The target was a GFA family protein from Alphaproteobacteria.

Target sequence: MQILTGGCACGALRYQVRAAVIDAGYCHCLLCQRTTGAPVLAWASIPIEGVAYVAGTPSVYRSSAWGERRFCGTCGAQIDYRDREAPTSVSINIATLDEPGAIPPARHIFTAHRLPWFEVADDLPRHDAGA

Starting nanobody binder, numbered sequentially along the chain: QVQLQESGGGLVQAGGSLRLSCAASGSIVENRFNGWYRQAPGKQRELLASIALFDVTNYADSVKDRFTISRDNAKNTVYLQINSLKPEDTAVYYCNSAPPESFSSEYGYWGQGTQVTVSS

Computed backbone of the complex, before any changes:
């Protein structure tokens, strides 16, 4: 198992991934759009015990009754998402990895709200909502 | 258990209109992705209209000038107004409520469907 590393833009947050990625994809949902300002967010799901922050403590945005998004309070970089209660996995924003090319997305979710001027040219499965 | 129940389907002449309702027995309409789908015999289920956070709506090209989605959060109900109906709109219509976030362990919900039959 390779250990993956990543962090925010300013260096205040650093993390390690010590478990296999169980799923990866592109999310086109409105919350991903609004919280990042980007048309899409690429994510990788990892068992919760396999991700650890090794420098800094992330700030938390409770994005819904069920979930929270964690980010760097200094530079604003959004790092991960998890359920607020009893999470079994965490979704790392792939672009915050030191080697983001190592984890290609495998599908698109929430394409019902894809911005009309943004299309990714691939043959990956598309789902109107979360799967 | 929280459930969705569609109503308002039936037999209608071509050119007619129906208003479909999707009533939730709990708080699964506000701040969620709500969709209306249809499935004709032998075809795959297709998304017709959705309403998501901030009341942002989207429509399939085949219906966008004829169908209108809305919701009433206080009544936990999602609506689909379906106008200028054509025989090819004949299908079972389903409503859906999905998590507001892609990665949530919150469950998605589907109704059992309501039949719409458009006679020529």
């Amino acid at each position: 198992m390779q250990i993956l590393t990543g962090g925010c833009a300013c260096g205040a947050l650093r993390y390690q991934v010590r478990a296999a990625v169980i799923d990866a994809g592109y999310c086109h949902c409105l919350l991903c759009q609004r919280t990042t300002g980007a048309p899409v967010l690429a994510w990788a799901s990892i068992p919760i015990e396999g991700v650890a922050y090794v420098a800094g403590t992330p700030s938390v945005y409770r994005s819904s009754a069920w979930g929270e998004r964690r980010f760097c309070g200094t530079c604003g970089a959004q790092i991960d998402y998890r359920d607020r209660e009893a999470p079994t996995s965490v979704s790392i924003n792939i672009a915050t990895l030191d080697e983001p090319g190592a984890i290609p997305p495998a599908r698109h979710i929430f394409t019902a709200h894809r911005l009309p001027w943004f299309e990714v040219a691939d043959d990956l499965p598309r789902h109107d909502a979360g799967a | 258990q929280v459930q969705l129940q569609e109503s308002g389907g039936g037999l209608v002449q071509a050119g007619g209109s129906l208003r479909l309702s999707c009533a939730a027995s709990g708080s699964i309409v506000e701040n969620r992705f709500n969709g209306w789908y249809r499935q004709a015999p032998g075809k795959q289920r297709e998304l017709l209209a959705s309403i998501a956070l901030f009341d942002v709506t989207n429509y399939a090209d085949s219906v966008k000038d004829r169908f209108t989605i809305s919701r009433d959060n206080a009544k936990n109900t999602v609506y689909l107004q379906i106008n200028s109906l054509k025989p090819e709109d004949t299908a079972v219509y389903y409503c859906n409520s999905a998590p507001p976030e892609s990665f949530s362990s919150e469950y998605g919900y589907w109704g059992q469907g309501t039949q719409v039959t458009v006679s020529s």

All structures and outcomes here were computed rather than measured, so any effect on binding is only a prediction.

The first design carried S104F in the binder's CDR3, where the serine only grazed the target's D83. It scored level with the starting design, which remained the running best. The phenylalanine brushed target D83, A86 and S89 without settling against them, so its extra bulk probably buried little surface.

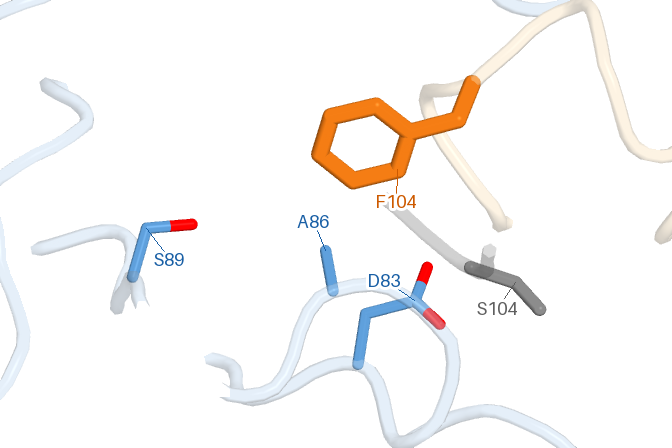
S104F near target D83, A86 and S89, with the old binder laid onto the new pose, the old side chain gray, the new one orange and target residues blue. Here and below, any dashes link polar atoms that lie close in one sampled model; a bond that most other predictions lack is treated as absent in the text.

The mutation E101M replaced a CDR3 glutamate that lay against target L31 and Y81, hydrogen-bonded to S63 and S64, and formed a salt bridge with R69. This design scored far below the running best. No reliable binding pose emerged. Methionine has similar reach but no carboxylate, which suggested that the polar contacts helped anchor the loop.

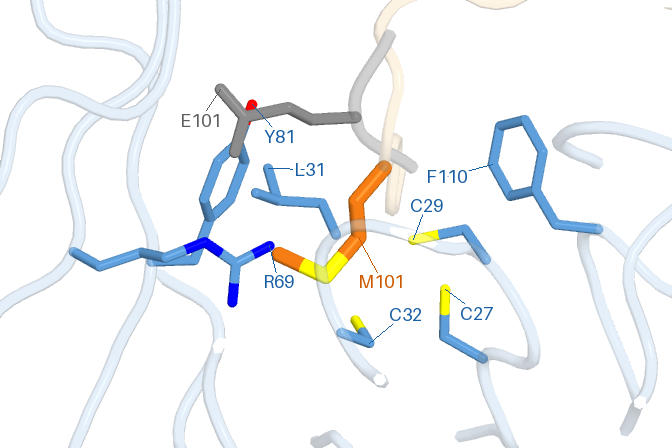
E101M with target residues including L31, R69 and Y81.

In CDR2, L53M changed a leucine resting on the target's L31. The score hardly moved, and the leucine stayed. Methionine made the same contact, so either hydrophobic side chain seemed adequate there.

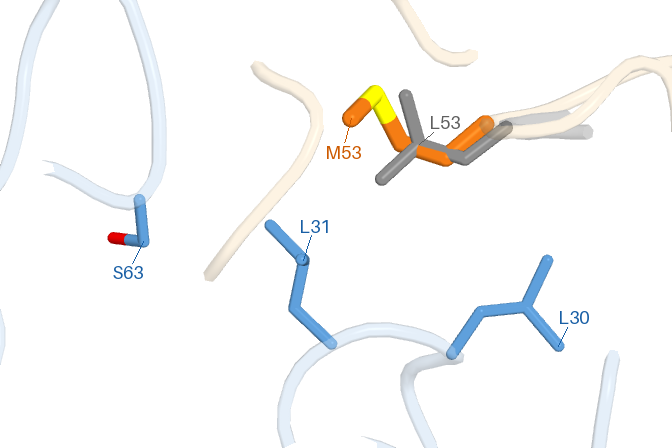
L53M beside target L30, L31 and S63.

The next design combined E101Q and S102V, changing the glutamate paired with target R69 and a serine that just reached target F110. It fell far below the running best. Again the complex could not be modelled with confidence. Glutamine keeps glutamate's shape but loses its charge, a plausible cause, although the valine may also have contributed.

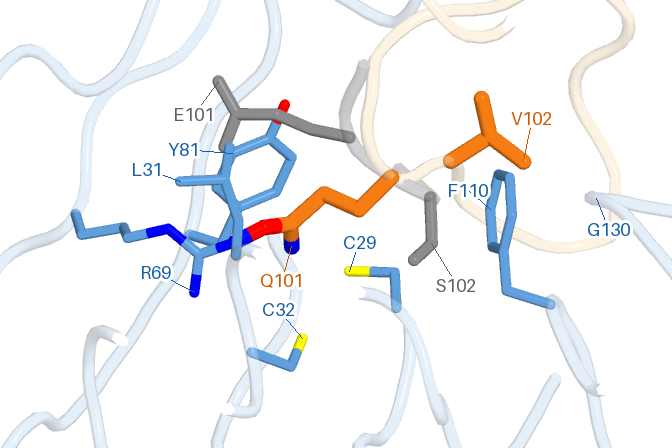
E101Q and S102V with target residues including R69, Y81 and F110.

F54L removed a CDR2 aromatic ring that leaned on L30 and R34 in a target helix. The result scored below the running best. Leucine kept only a faint contact with R34, probably because it lacked the broad, flat face that could cover both side chains.

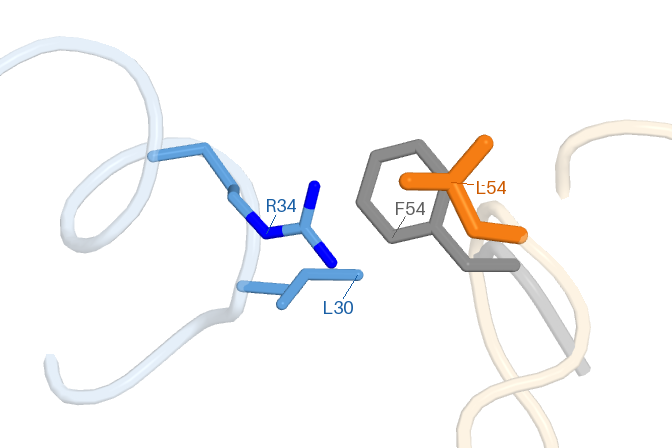
F54L next to target L30 and R34.

With E101S, a small polar residue replaced the glutamate linking target S63, S64 and R69. This scored below the running best. Serine made only glancing contacts with target C29, R69 and F110. Being short and neutral, it apparently could not sustain the hydrogen bonds or replace the salt bridge.

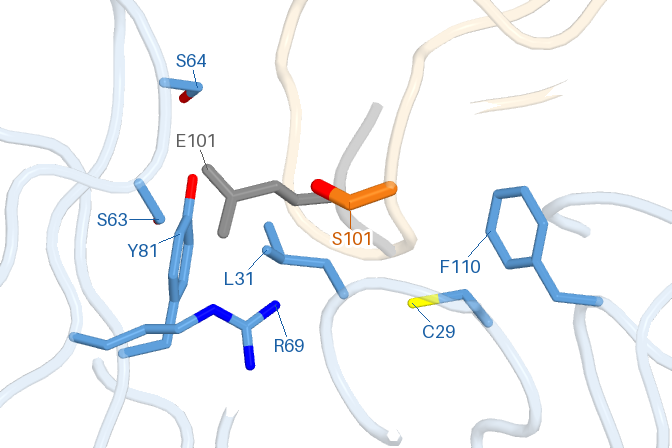
E101S with target residues including S63, S64, R69 and Y81.

Two CDR3 mutations, P100E and F103P, came together. The proline had rested on target W66, and the phenylalanine against W43, Y81 and I109. The pair scored above the starting design and became the running best.

E100 lay against target C29 and F110 and hydrogen-bonded to the backbone of L30, while its own backbone bonded to W66. P103 kept W43 and Y81 and made a backbone hydrogen bond to the target's R107. These bonds may have seated the loop better, but neither mutation could be credited alone.

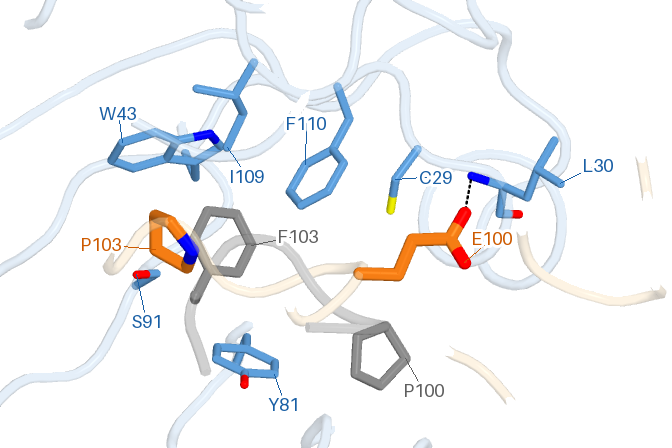
P100E and F103P with target residues including C29, L30, W43, Y81 and F110.

In CDR1, F33A cut back a ring that touched target F110, A112, H113 and A129. The design came in below the running best. Alanine scarcely reached H113, and although some contacts appeared elsewhere, the binder's A98 lost target F110 and its E100 lost the bond to W66. The ring probably both filled this patch and supported CDR3.

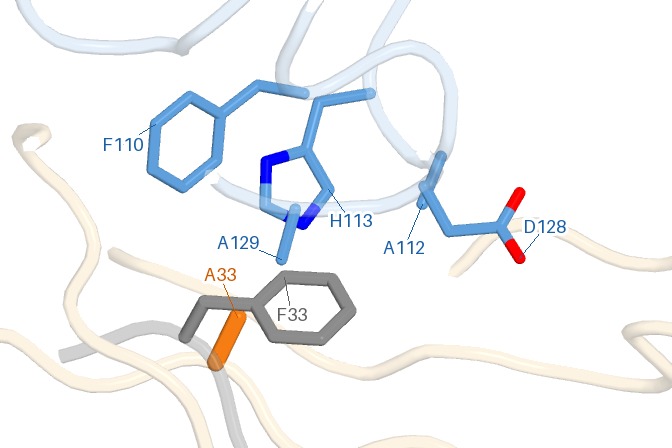
F33A facing target F110, A112, H113, D128 and A129.

S50L replaced a CDR2 serine that hydrogen-bonded to the target's H113. It scored far below the running best. Leucine pressed against target A112 and H113 without that bond, and the binder's A52 lost its own contact with H113. A larger, nonpolar group seemed to crowd a snug polar site.

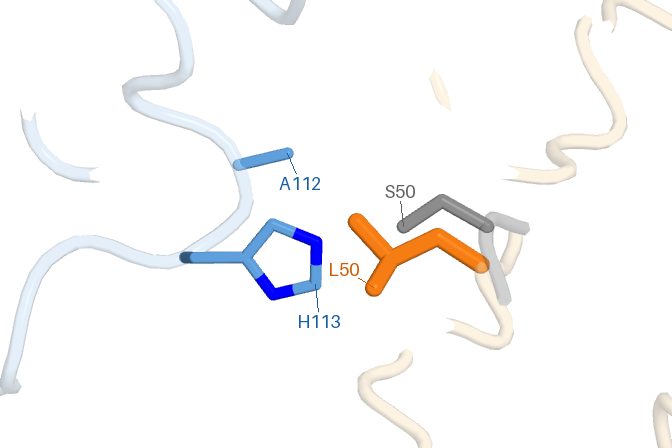
S50L beside target A112 and H113.

S50I exchanged the same hydrogen-bonding serine for a branched side chain. This also landed far below the running best. Isoleucine contacted target A112 and H113, and binder E100 picked up a bond to H113, but CDR3 lost its backbone bonds to target W66 and R107. Both substitutions pointed to a need for small size, a hydroxyl, or both.

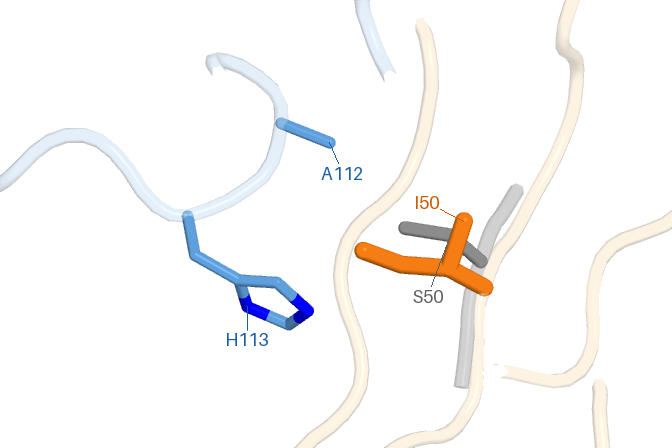
S50I beside target A112 and H113.

Further along the binder's CDR3, Y107R replaced a tyrosine that only skimmed target D83. Scoring above the running best, this design took its place. The arginine lay along target W66 and formed salt bridges with D83 and E85. Its long, positively charged side chain likely suited this acidic patch beside an aromatic ring. Nearby contacts shifted too, with binder R32 leaving W66 to bond with the backbone of target S63.

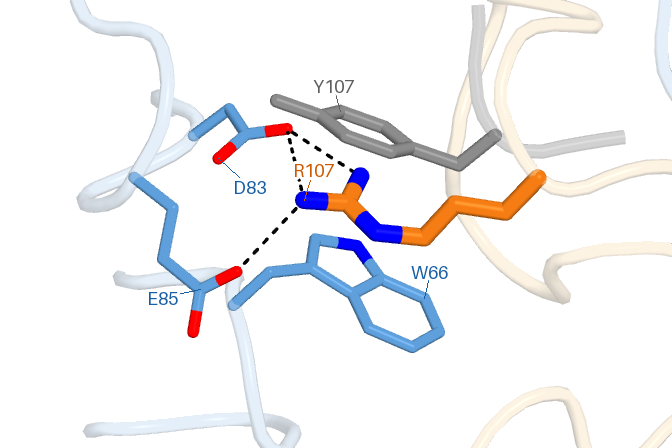
Y107R with target W66, D83 and E85.

The following design paired E101D with P103F, which restored the original phenylalanine. The glutamate still held target L31, Y81, S63, S64 and R69, while the proline rested on W43. Together the mutations scored above the running best, and both were carried forward.

D101 kept the salt bridge and the bonds to both serines, bonded to the backbone of target S64, and used its own backbone to bond with W66 and Y81. F103 sat among target C27, C32, L41, W43, Y81 and S91, with a backbone bond to the target's R107. The shorter acid may have drawn the loop closer while the ring filled a largely hydrophobic pocket, though their effects were not separated.

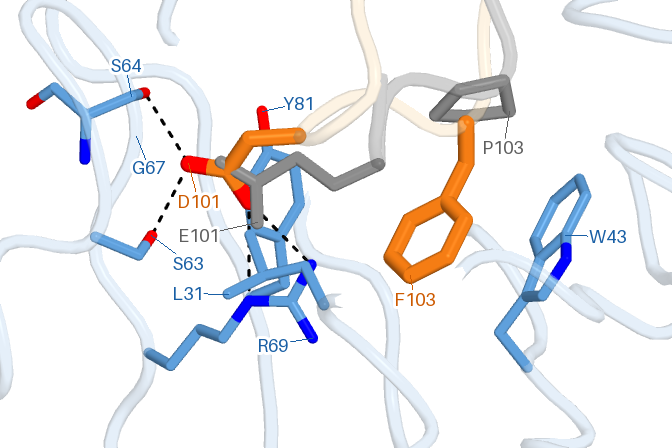
E101D and P103F with target residues including W43, S63, S64, R69 and Y81.

D101R reversed the charge of the aspartate that tied together target S63, S64 and R69. The score dropped far below the running best. Arginine reached toward target C27, C32 and L41 and hydrogen-bonded to S91 and N93, but placed its positive charge close to R69. Repulsion and the lost polar network probably outweighed the new contacts.

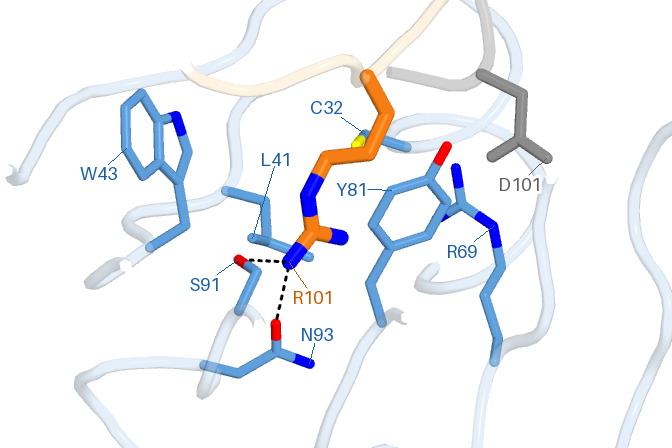
D101R with target residues including R69, Y81, S91 and N93.

S102I enlarged a CDR3 serine that lightly touched target W66, Y81, I109 and F110. It scored below the running best. Isoleucine settled against target W43 and Y81, while binder S105 lost its contact with target A131. The contacts did not clearly explain the drop, though a branched residue may have strained the loop.

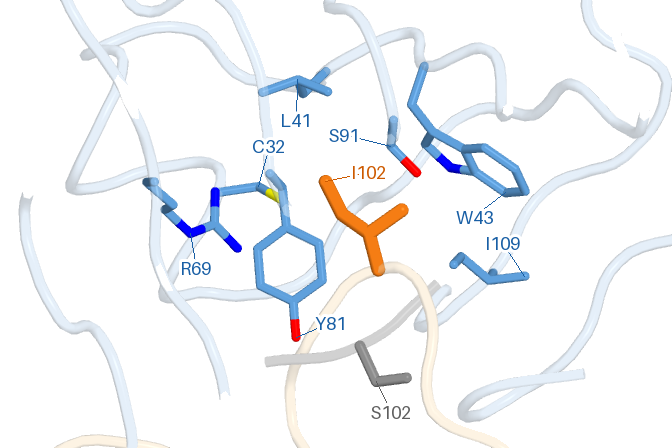
S102I with target residues including W43, Y81 and I109.

E30D and S104F were tested together. The CDR1 glutamate lay against target A65 and W66, and the CDR3 serine had no consistent partner. The design scored about even with the running best, and neither mutation was kept. D30 preserved the same contacts and F104 gained one with target S45, suggesting that both positions had some tolerance.

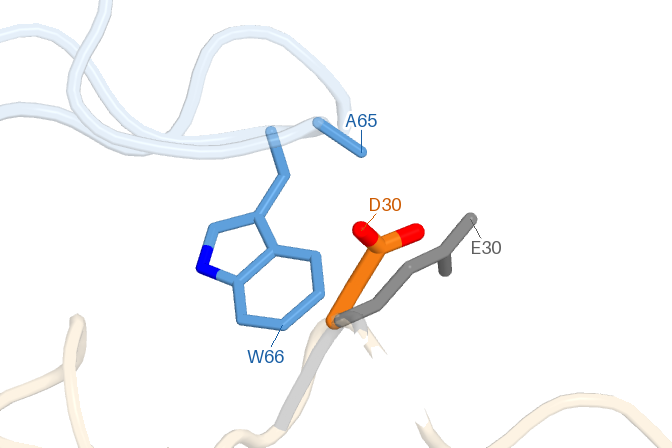
E30D beside target A65 and W66.

R32M and S105E changed a CDR1 arginine bonded to the backbone of target S63 and a CDR3 serine resting on target A131. This pair scored below the running best. M32 only grazed target W66, and E105 made slight contact with G130 and A131. Either lost interaction could have been responsible, and a new bond from binder Y37 to target D128 did not appear to compensate.

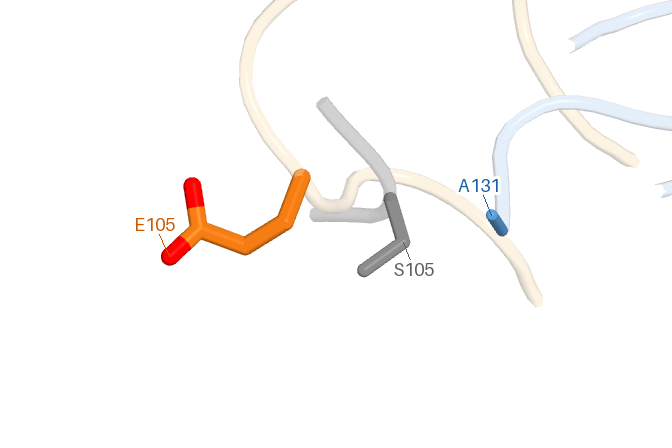
S105E near target A131.

The best design overall carried P100E, E101D and Y107R, with position 103 back at phenylalanine. It scored far above the starting design, and its interface was predicted with confidence.

Final binder sequence: QVQLQESGGGLVQAGGSLRLSCAASGSIVENRFNGWYRQAPGKQRELLASIALFDVTNYADSVKDRFTISRDNAKNTVYLQINSLKPEDTAVYYCNSAPEDSFSSERGYWGQGTQVTVSS

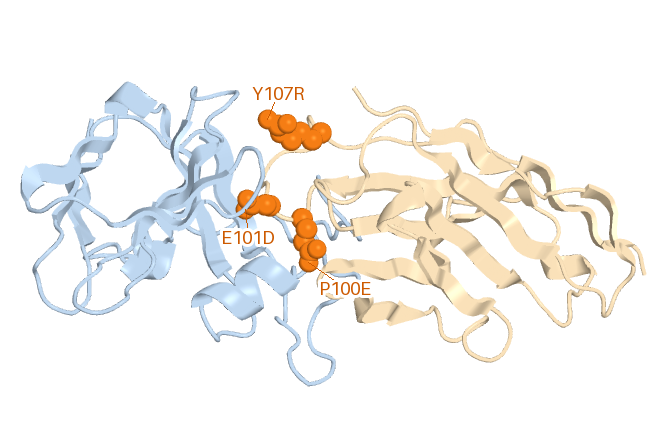
The whole final complex, with the target pale blue, the binder pale orange and side chains that differ from the start as orange spheres.

Against this target, the predictions favored a CDR3 anchored by complementary charges. Binder position 101 called for an acid facing target R69, S63 and S64, and binder position 107 for an arginine reaching D83 and E85. The best design also placed E100 by the backbone of target L30 and F103 in the pocket around W43 and Y81, although both positions were only changed alongside other mutations.

Outside CDR3, the predictions preferred aromatic rings at binder position 33, over target F110 and H113, and at position 54, against R34. A small serine at binder position 50 suited target H113. Binder positions 53, 104 and 30 tolerated the changes tried without benefit.

The predictions argued against neutral or positive residues at binder position 101, bulky hydrophobes at 50, smaller side chains at 33 or 54, isoleucine at 102, and R32M combined with S105E. New contacts alone were a poor guide, since several designs gained them while losing well-placed polar bonds and scored lower.